# Reading an antibody interface with an ATP-cone domain

The starting design is an antibody Fv that sits across helices and neighboring loops of a bacterial ATP-cone domain-containing protein.

Target sequence: MQAKLVNKVVIKRNGHVVDWDSFRIQTAVFKAAINGKYKDKPLHANMIANNVTKVVEKVIAELSFEKIEIETIQNQVIKQLNDFDKDVARDFLAYKTKQNIEQRH

Starting design: VH: QITLKESGPTLVKPTQTLTLTCSFSGFSLSAADLAVGWIRQPPGKALEWLALIFSADETSHTTSLKTRLTISKDTSKNQVVLTMTNMDPVDTATYYCARGRLSVEEIGIFFDIWGQGTTVTVSS VL: ELVLTQPPSVSAAPGQKVTISCSGSSSKFRHAYVSWYQQLPGTAPKLLIYDSNKRASGIPDRFSGSKSGTSATLGITGLQTGDEADYYCGTFELPRFVIVFGGGTELTVL

In silico complex, binder last:
Amino acid sequence: MQAKLVNKVVIKRNGHVVDWDSFRIQTAVFKAAINGKYKDKPLHANMIANNVTKVVEKVIAELSFEKIEIETIQNQVIKQLNDFDKDVARDFLAYKTKQNIEQRH
Amino acid sequence: QITLKESGPTLVKPTQTLTLTCSFSGFSLSAADLAVGWIRQPPGKALEWLALIFSADETSHTTSLKTRLTISKDTSKNQVVLTMTNMDPVDTATYYCARGRLSVEEIGIFFDIWGQGTTVTVSS
Amino acid sequence: ELVLTQPPSVSAAPGQKVTISCSGSSSKFRHAYVSWYQQLPGTAPKLLIYDSNKRASGIPDRFSGSKSGTSATLGITGLQTGDEADYYCGTFELPRFVIVFGGGTELTVL
Repeated sequence: MQAKLVNKVVIKRNGHVVDWDSFRIQTAVFKAAINGKYKDKPLHANMIANNVTKVVEKVIAELSFEKIEIETIQNQVIKQLNDFDKDVARDFLAYKTKQNIEQRH
Repeated sequence: QITLKESGPTLVKPTQTLTLTCSFSGFSLSAADLAVGWIRQPPGKALEWLALIFSADETSHTTSLKTRLTISKDTSKNQVVLTMTNMDPVDTATYYCARGRLSVEEIGIFFDIWGQGTTVTVSS
Repeated sequence: ELVLTQPPSVSAAPGQKVTISCSGSSSKFRHAYVSWYQQLPGTAPKLLIYDSNKRASGIPDRFSGSKSGTSATLGITGLQTGDEADYYCGTFELPRFVIVFGGGTELTVL
């Protein structure tokens, strides 16, 4: 599974290409959880982030495409979060929407 | 004024259980982003983090000592207790408690206020 | 497991500038934030820098922190003999949810 991710690259919204880095998913989910429902339970937030990241890794690794749009990854994260905790999924979407607004000119 | 103070035995024998108490004042462990942690330092050696506890009783421990460490709190007394089983001479160190803060924007935990430390010697 | 590496010692003359490095063994450290602690002889550690570049309350601005990639740096300008101490970097490691300290750096002011 990890070997299949080694050849994957991520195409960001600005067109830049970066290597696959599961840690970016893990930290984004962790931030969403501790800024919302699990602000007082950072260990539980970490468990959610790790579990969601693992499932997203599995899904992406099974794709035949080596170039993965960032939106595909984010949509999969939201899908997996909805299966675990709809409130964290809502917080994650709100967090990503805020980041998109702050980055626009 | 925020202070933390460590208390407990200064001499224990090998195989005994060490119990240390951190008594703090000037804050309560009630905010979600606050923690109390334990750090030790063997003589002439580096700092080693042991454990921490958050206001909602979530805990984390250094991996190598996880089976020997227990951390708990009594919020009404402003105390945190560390228990370390099966003490060995290599556990001789100064033990510190410290207030930890979780930085949610930069995802970090740092210790902003430290106790003075208590030296524990493990010897026959 | 993440290891933070610091030089064992550094030295500089009074009034000069010194830097102390902290290098992480894992690419995960690239996105982490560091804290820096000063330990004067015979005393408890004191927080100098948090979130890689923010000074703790009461710390003079001659202490500064920065981080780029897997390397963090503590800078001290206008070096004083009272700065002679051990300096530690620390970080929070995910996904393991643990704290890691560097091995420490002994600063000598000549």

Numbering is sequential along each chain. CDR-H1 and CDR-H2 meet target K39 to H44, CDR-H3 lies against the helix bearing target F30, K31 and I34, and the light chain reaches from target F23 to N46. All structures and outcomes are computed rather than measured, reflecting how a structure prediction model rates each variant's interface.

## CDR-H2 and the target loop

Problem: Heavy A56 touches target D40, while heavy E58 contacts target K41 and L43 and hydrogen-bonds to the backbone of L43 and H44. What do heavy A56N and E58V do together?

Solution: They are predicted to impair binding severely, and the start remains the running best. The model cannot place this candidate reliably. Valine cannot make the glutamate's hydrogen bonds, though either mutation could be responsible.

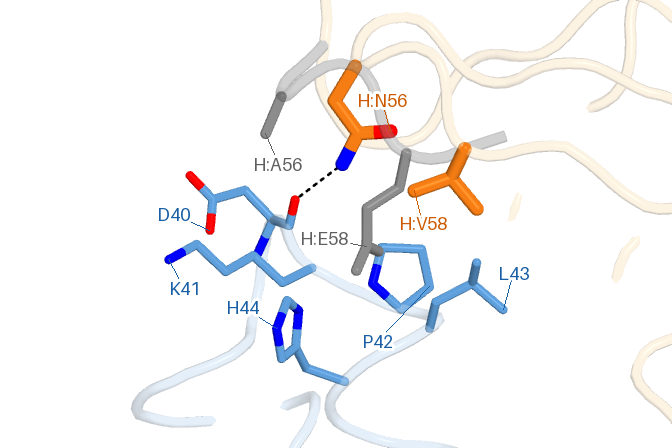
Heavy A56N and E58V beside target D40 to H44, with old side chains gray, new ones orange and target residues blue. Throughout, dashed lines are the polar contacts of just the one model drawn; only those that persist from model to model count as bonds in the text.

Problem: What if heavy E58R alone replaces the glutamate bonded to target L43 and H44?

Solution: Binding is far less likely, by the model, and no dependable pose emerges. A carboxylate suits exposed backbone NH groups near a helix start, a role that positively charged arginine probably cannot fill.

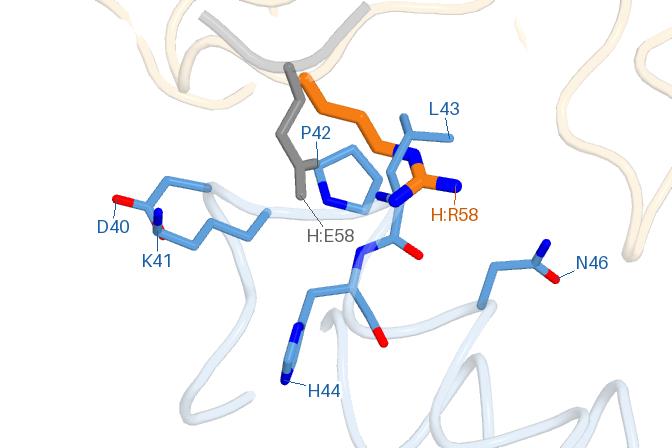
Heavy E58R, laid onto the earlier pose, near target K41, L43 and H44.

## The light-chain loops

Problem: Light K28 rests against target F23. How does light K28R fare?

Solution: It is predicted to be tolerated, without gain, and is not kept. Arginine also meets target F23, suggesting that either long side chain can lie against the ring.

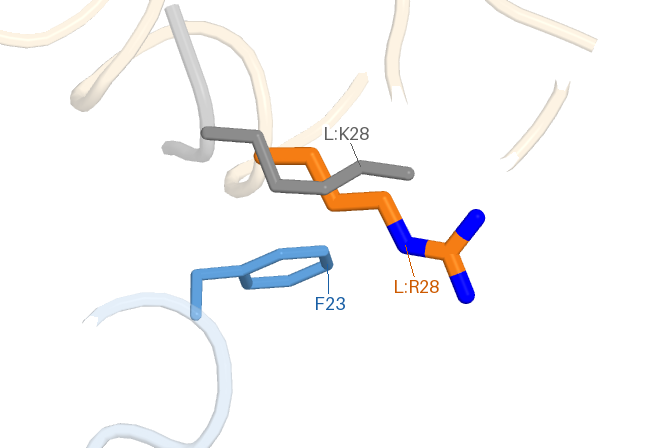
Light K28R beside target F23.

Problem: The backbone of light P95 hydrogen-bonds to target N46. What follows from light P95K?

Solution: It is predicted to improve binding and becomes the running best. Light K95 makes backbone hydrogen bonds with target N46 and N50. Light L94 trades target F23 for Q26 and gains a backbone bond to N46, while heavy E105 gains one to target K31. Releasing proline's constraint may matter more here than adding charge.

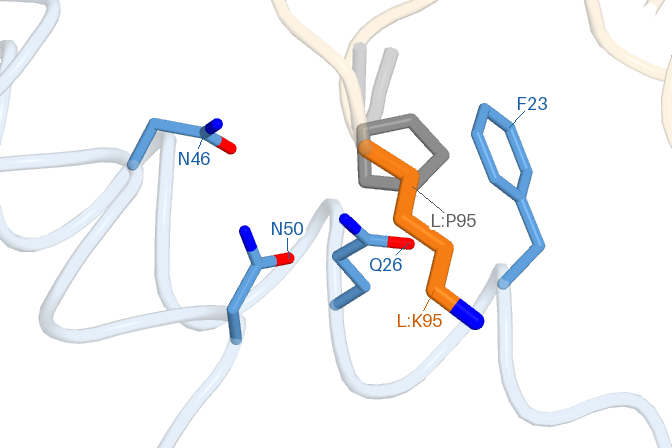
Light P95K with target F23, Q26, N46 and N50.

## From the target loop to the helical face

Problem: Heavy A56 lies against target D40. What does heavy A56D do?

Solution: The mutation is predicted to be very damaging. The aspartate only grazes target D40, K41 and P42, plausibly because D40 repels another acid.

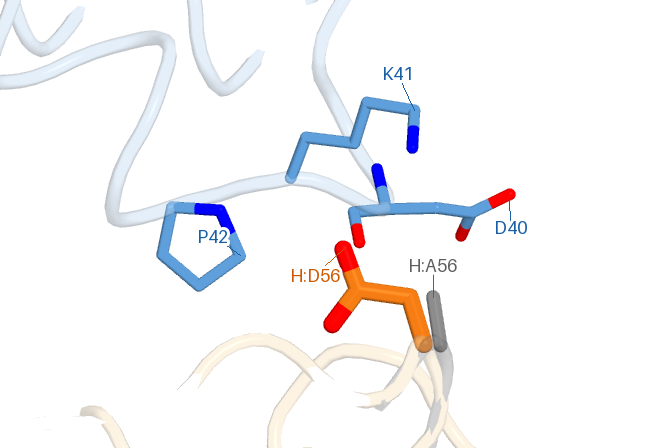
Heavy A56D beside target D40, K41 and P42.

Problem: Light F97 nestles against target P42, L43 and N46. How does light F97V compare?

Solution: Predicted binding falls sharply, and the pose becomes uncertain. Valine is probably too short to cover the largely nonpolar patch beneath the ring.

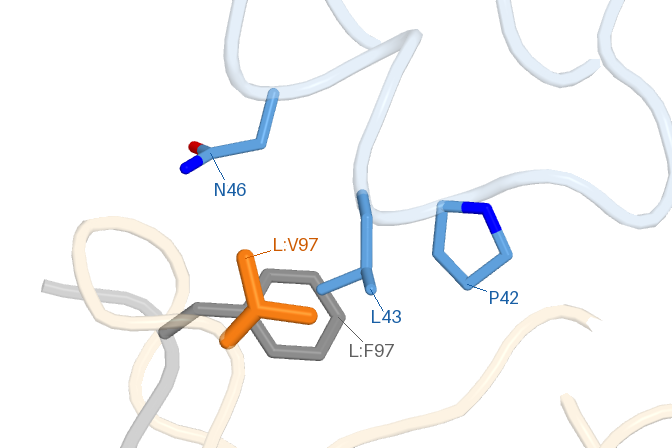
Light F97V with target P42, L43 and N46.

Problem: Light H31 now hydrogen-bonds to target D21 and touches F23, while light L94 contacts target Q26, T27, F30 and N46. What comes of light H31M with L94T?

Solution: By the model, this candidate is much less likely to bind, and it has no reliable placement. Methionine may forfeit the hydrogen bond and threonine some nonpolar contact, but their effects cannot be separated.

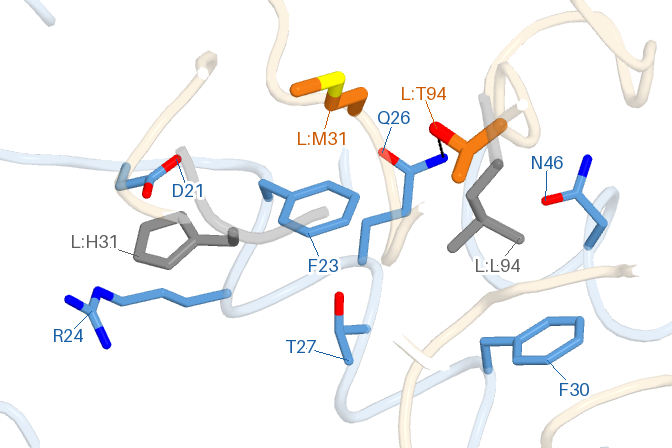
Light H31M and L94T near target D21, F23, F30 and N46.

Problem: Heavy E106 has no steady target partner, and light K95 bonds through its backbone to target N46 and N50. What happens with heavy E106F and light K95P?

Solution: The pair is predicted to impair binding greatly. No trustworthy pose results. Restoring proline may undo the earlier gain, though the phenylalanine could also contribute.

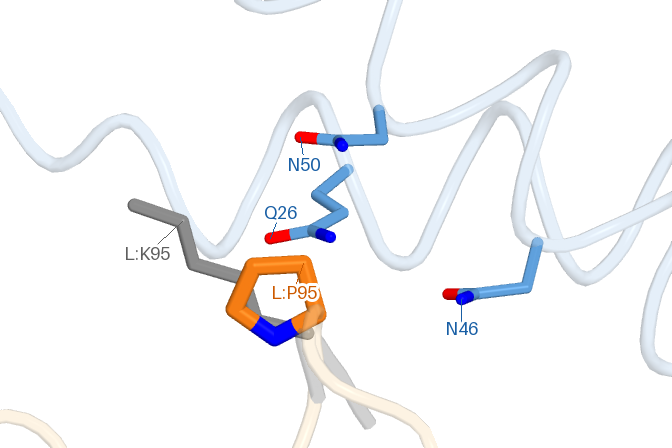
Light K95P beside target Q26, N46 and N50.

## Around CDR-H1, CDR-H2 and CDR-L1

Problem: Heavy A32 touches target D40, and heavy S60 just brushes target L43. What is the effect of heavy A32S with S60A?

Solution: The combination is predicted to be advantageous, and both mutations enter the running best. Heavy S32 keeps target D40 and hydrogen-bonds to the K39 backbone, while heavy A60 still skims target L43. Light R30 also gains a salt bridge to target D21. The new hydroxyl may help, but neither mutation is tested alone.

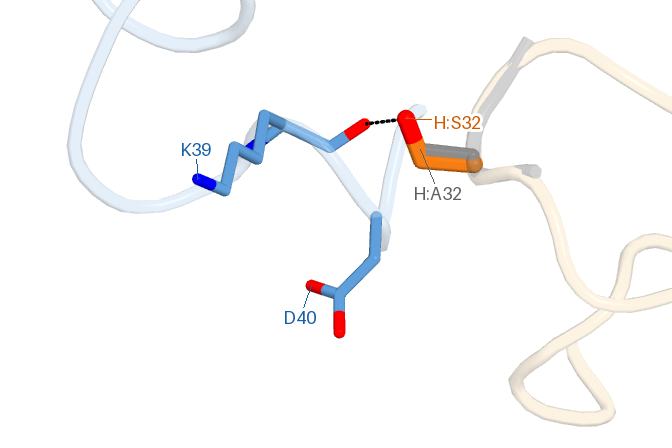
Heavy A32S beside target K39 and D40.

Problem: Heavy S32 bonds to the backbone of target K39, and heavy E58 to that of target L43 and H44. How do heavy S32I and E58D fare?

Solution: They are predicted to be strongly damaging. Isoleucine touches target K39 and D40 without the hydrogen bond, and the shorter aspartate bonds to target L43 but not H44. The light R30 salt bridge also disappears. These losses apparently outweigh a new backbone bond from heavy A56 to target K41.

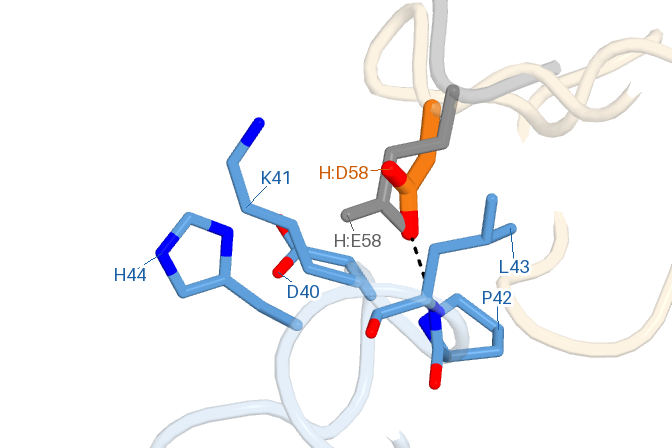
Heavy E58D alongside target D40 to H44.

Problem: Light A32 makes no lasting contact with the target. What does light A32L change?

Solution: Predicted binding is about the same, so the running best stands. Leucine finds no steady partner either, which probably explains the indifference.

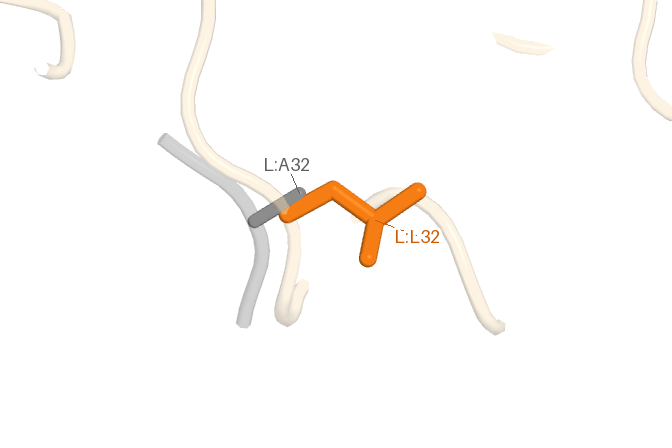
Light A32L, with no target residue close enough to draw.

Problem: Heavy S32 meets target K39 and D40, and heavy A60 grazes target L43. What results from heavy S32F with A60I?

Solution: The model makes binding far less likely. Phenylalanine keeps both neighbors but lacks the hydrogen bond. Isoleucine presses against target L43, which heavy F54 no longer touches, and light F97 gains target F30. Either added bulk could be unsettling the fit.

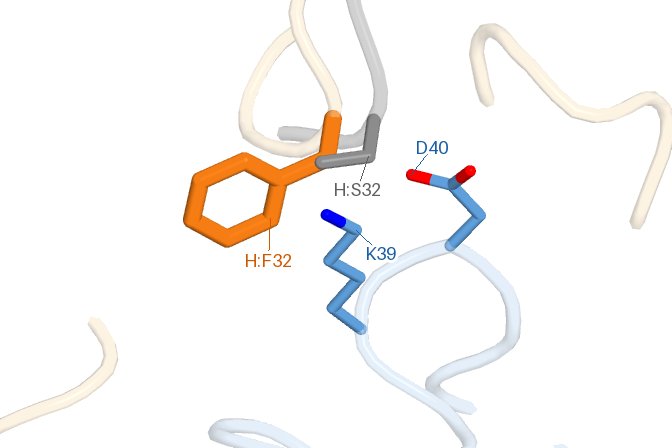
Heavy S32F beside target K39 and D40.

Problem: Heavy E105 has a backbone bond to target K31, while light H31 bonds to target D21 and touches F23. What about heavy E105T with light H31L?

Solution: A large loss of binding is predicted. Threonine scarcely reaches target K31, and leucine has no steady contact. Nonpolar character alone seems unable to preserve histidine's contacts, although both sites may share the cost.

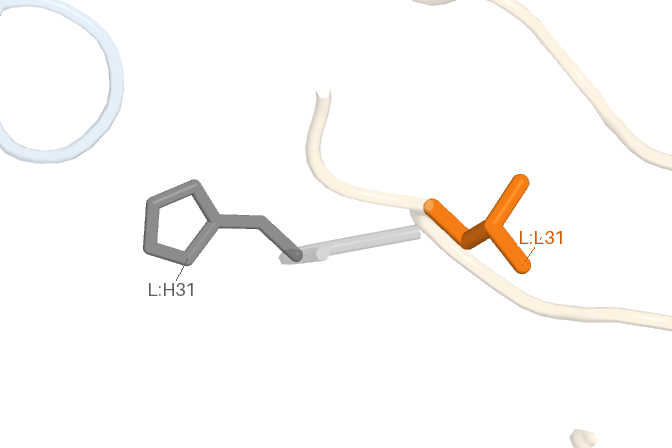
Light H31L, with the old binder laid onto the new pose and no target residue close enough to draw.

Problem: Heavy A60 sits at the fringe of target L43. What does heavy A60I do by itself?

Solution: It is predicted to impair binding severely. Again isoleucine engages target L43, heavy F54 loses it, and light F97 gains target F30. The branched side chain probably crowds out a more useful aromatic contact. This could account for the earlier pair's result, leaving the effect of heavy S32F unknown.

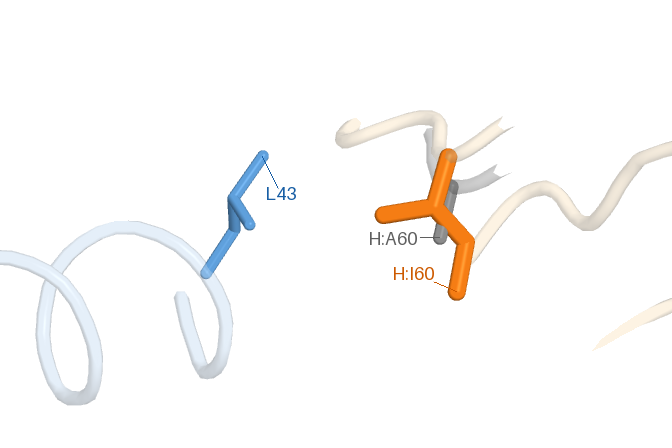
Heavy A60I beside target L43.

## CDR-H3 and its light-chain neighbors

Problem: Heavy I107 lies against target F30 and K31, and light H31 engages target D21 and F23. How do heavy I107T and light H31Y fare?

Solution: They are predicted to be highly damaging. Yet threonine touches target T27, F30 and K31, light L94 regains target F23, and tyrosine keeps its neighbors while hydrogen-bonding to target R24 instead of D21. The contacts do not readily explain so large a drop, though a polar threonine may suit target F30 poorly.

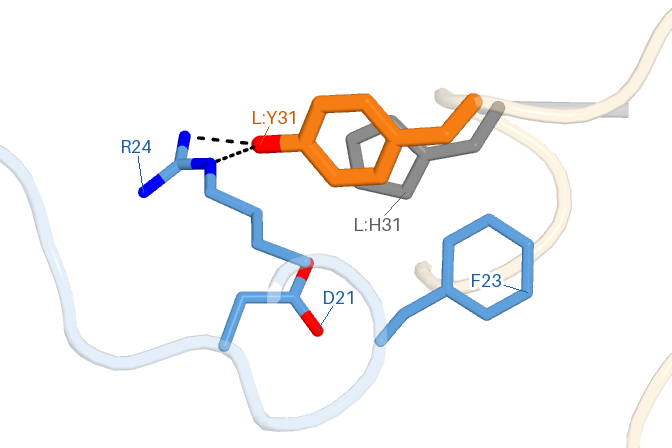
Light H31Y with target D21, F23 and R24.

Problem: Heavy G108 lacks a steady target contact, and light K95 now has a backbone bond to target N50. What follows from heavy G108N with light K95P?

Solution: The candidate is less likely to bind, by the model. Asparagine finds no partner, proline bonds to target N46 instead, and light L94 leaves target Q26 and N46 for F23. This reverses the shift seen with light P95K, pointing toward proline without excluding an effect of heavy G108N.

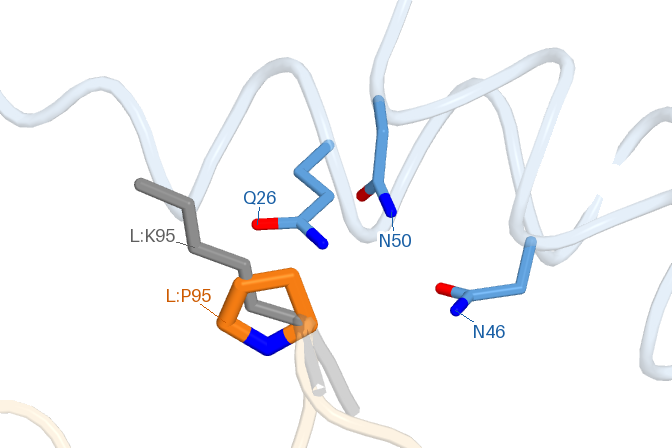
Light K95P near target Q26, N46 and N50.

Problem: Heavy S103 has no consistent contact with the target. What does heavy S103D do?

Solution: It is predicted to improve binding and joins the running best. Aspartate makes no steady contact either, and the salt bridge from light R30 to target D21 is lost, so the contacts do not explain the gain. An effect on loop shape or longer-range electrostatics is possible.

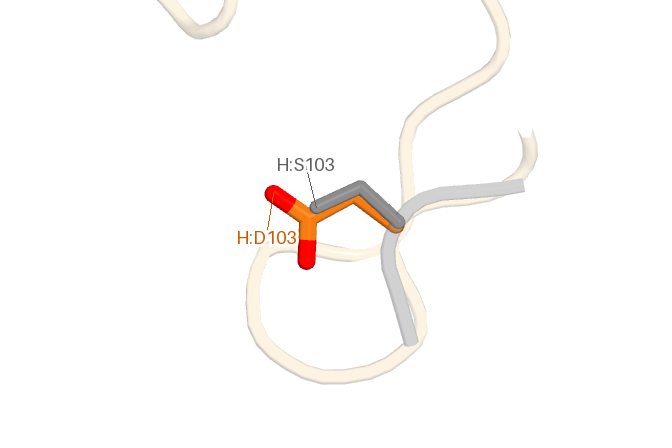
Heavy S103D, with no target residue close enough to draw.

## The whole interface

The best design overall carries light P95K and heavy A32S, S60A and S103D. By the model, it is far more likely to bind than the start.

Final design: VH: QITLKESGPTLVKPTQTLTLTCSFSGFSLSASDLAVGWIRQPPGKALEWLALIFSADETAHTTSLKTRLTISKDTSKNQVVLTMTNMDPVDTATYYCARGRLDVEEIGIFFDIWGQGTTVTVSS VL: ELVLTQPPSVSAAPGQKVTISCSGSSSKFRHAYVSWYQQLPGTAPKLLIYDSNKRASGIPDRFSGSKSGTSATLGITGLQTGDEADYYCGTFELKRFVIVFGGGTELTVL

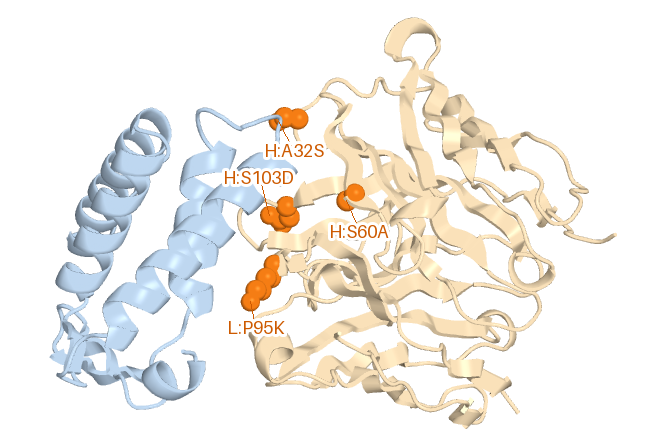
The final complex, with the target pale blue, the binder pale orange and side chains that differ from the start as orange spheres.

The predictions favor nonpolar cover for the target's helices: aromatic heavy F54 and light F97 over target P42 and L43, heavy L102 on target P42, heavy V104 on target I34, and heavy I107 and light L94 around target F30.

Around that cover, they favor well-placed hydrogen bonds: glutamate at heavy 58 for the backbone of target L43 and H44, histidine at light 31 for target D21, and lysine rather than proline at light 95, whose backbone meets target N46 and N50. Small residues suit heavy 32, 56 and 60, although heavy S32 no longer shows its hydrogen bond in the final model. Aspartate is favored at heavy 103 for reasons that remain unclear.

The clearest things to avoid, each predicted to be damaging alone, are aspartate at heavy 56 beside target D40, arginine at heavy 58, isoleucine's bulk at heavy 60, and shrinking light F97 to valine.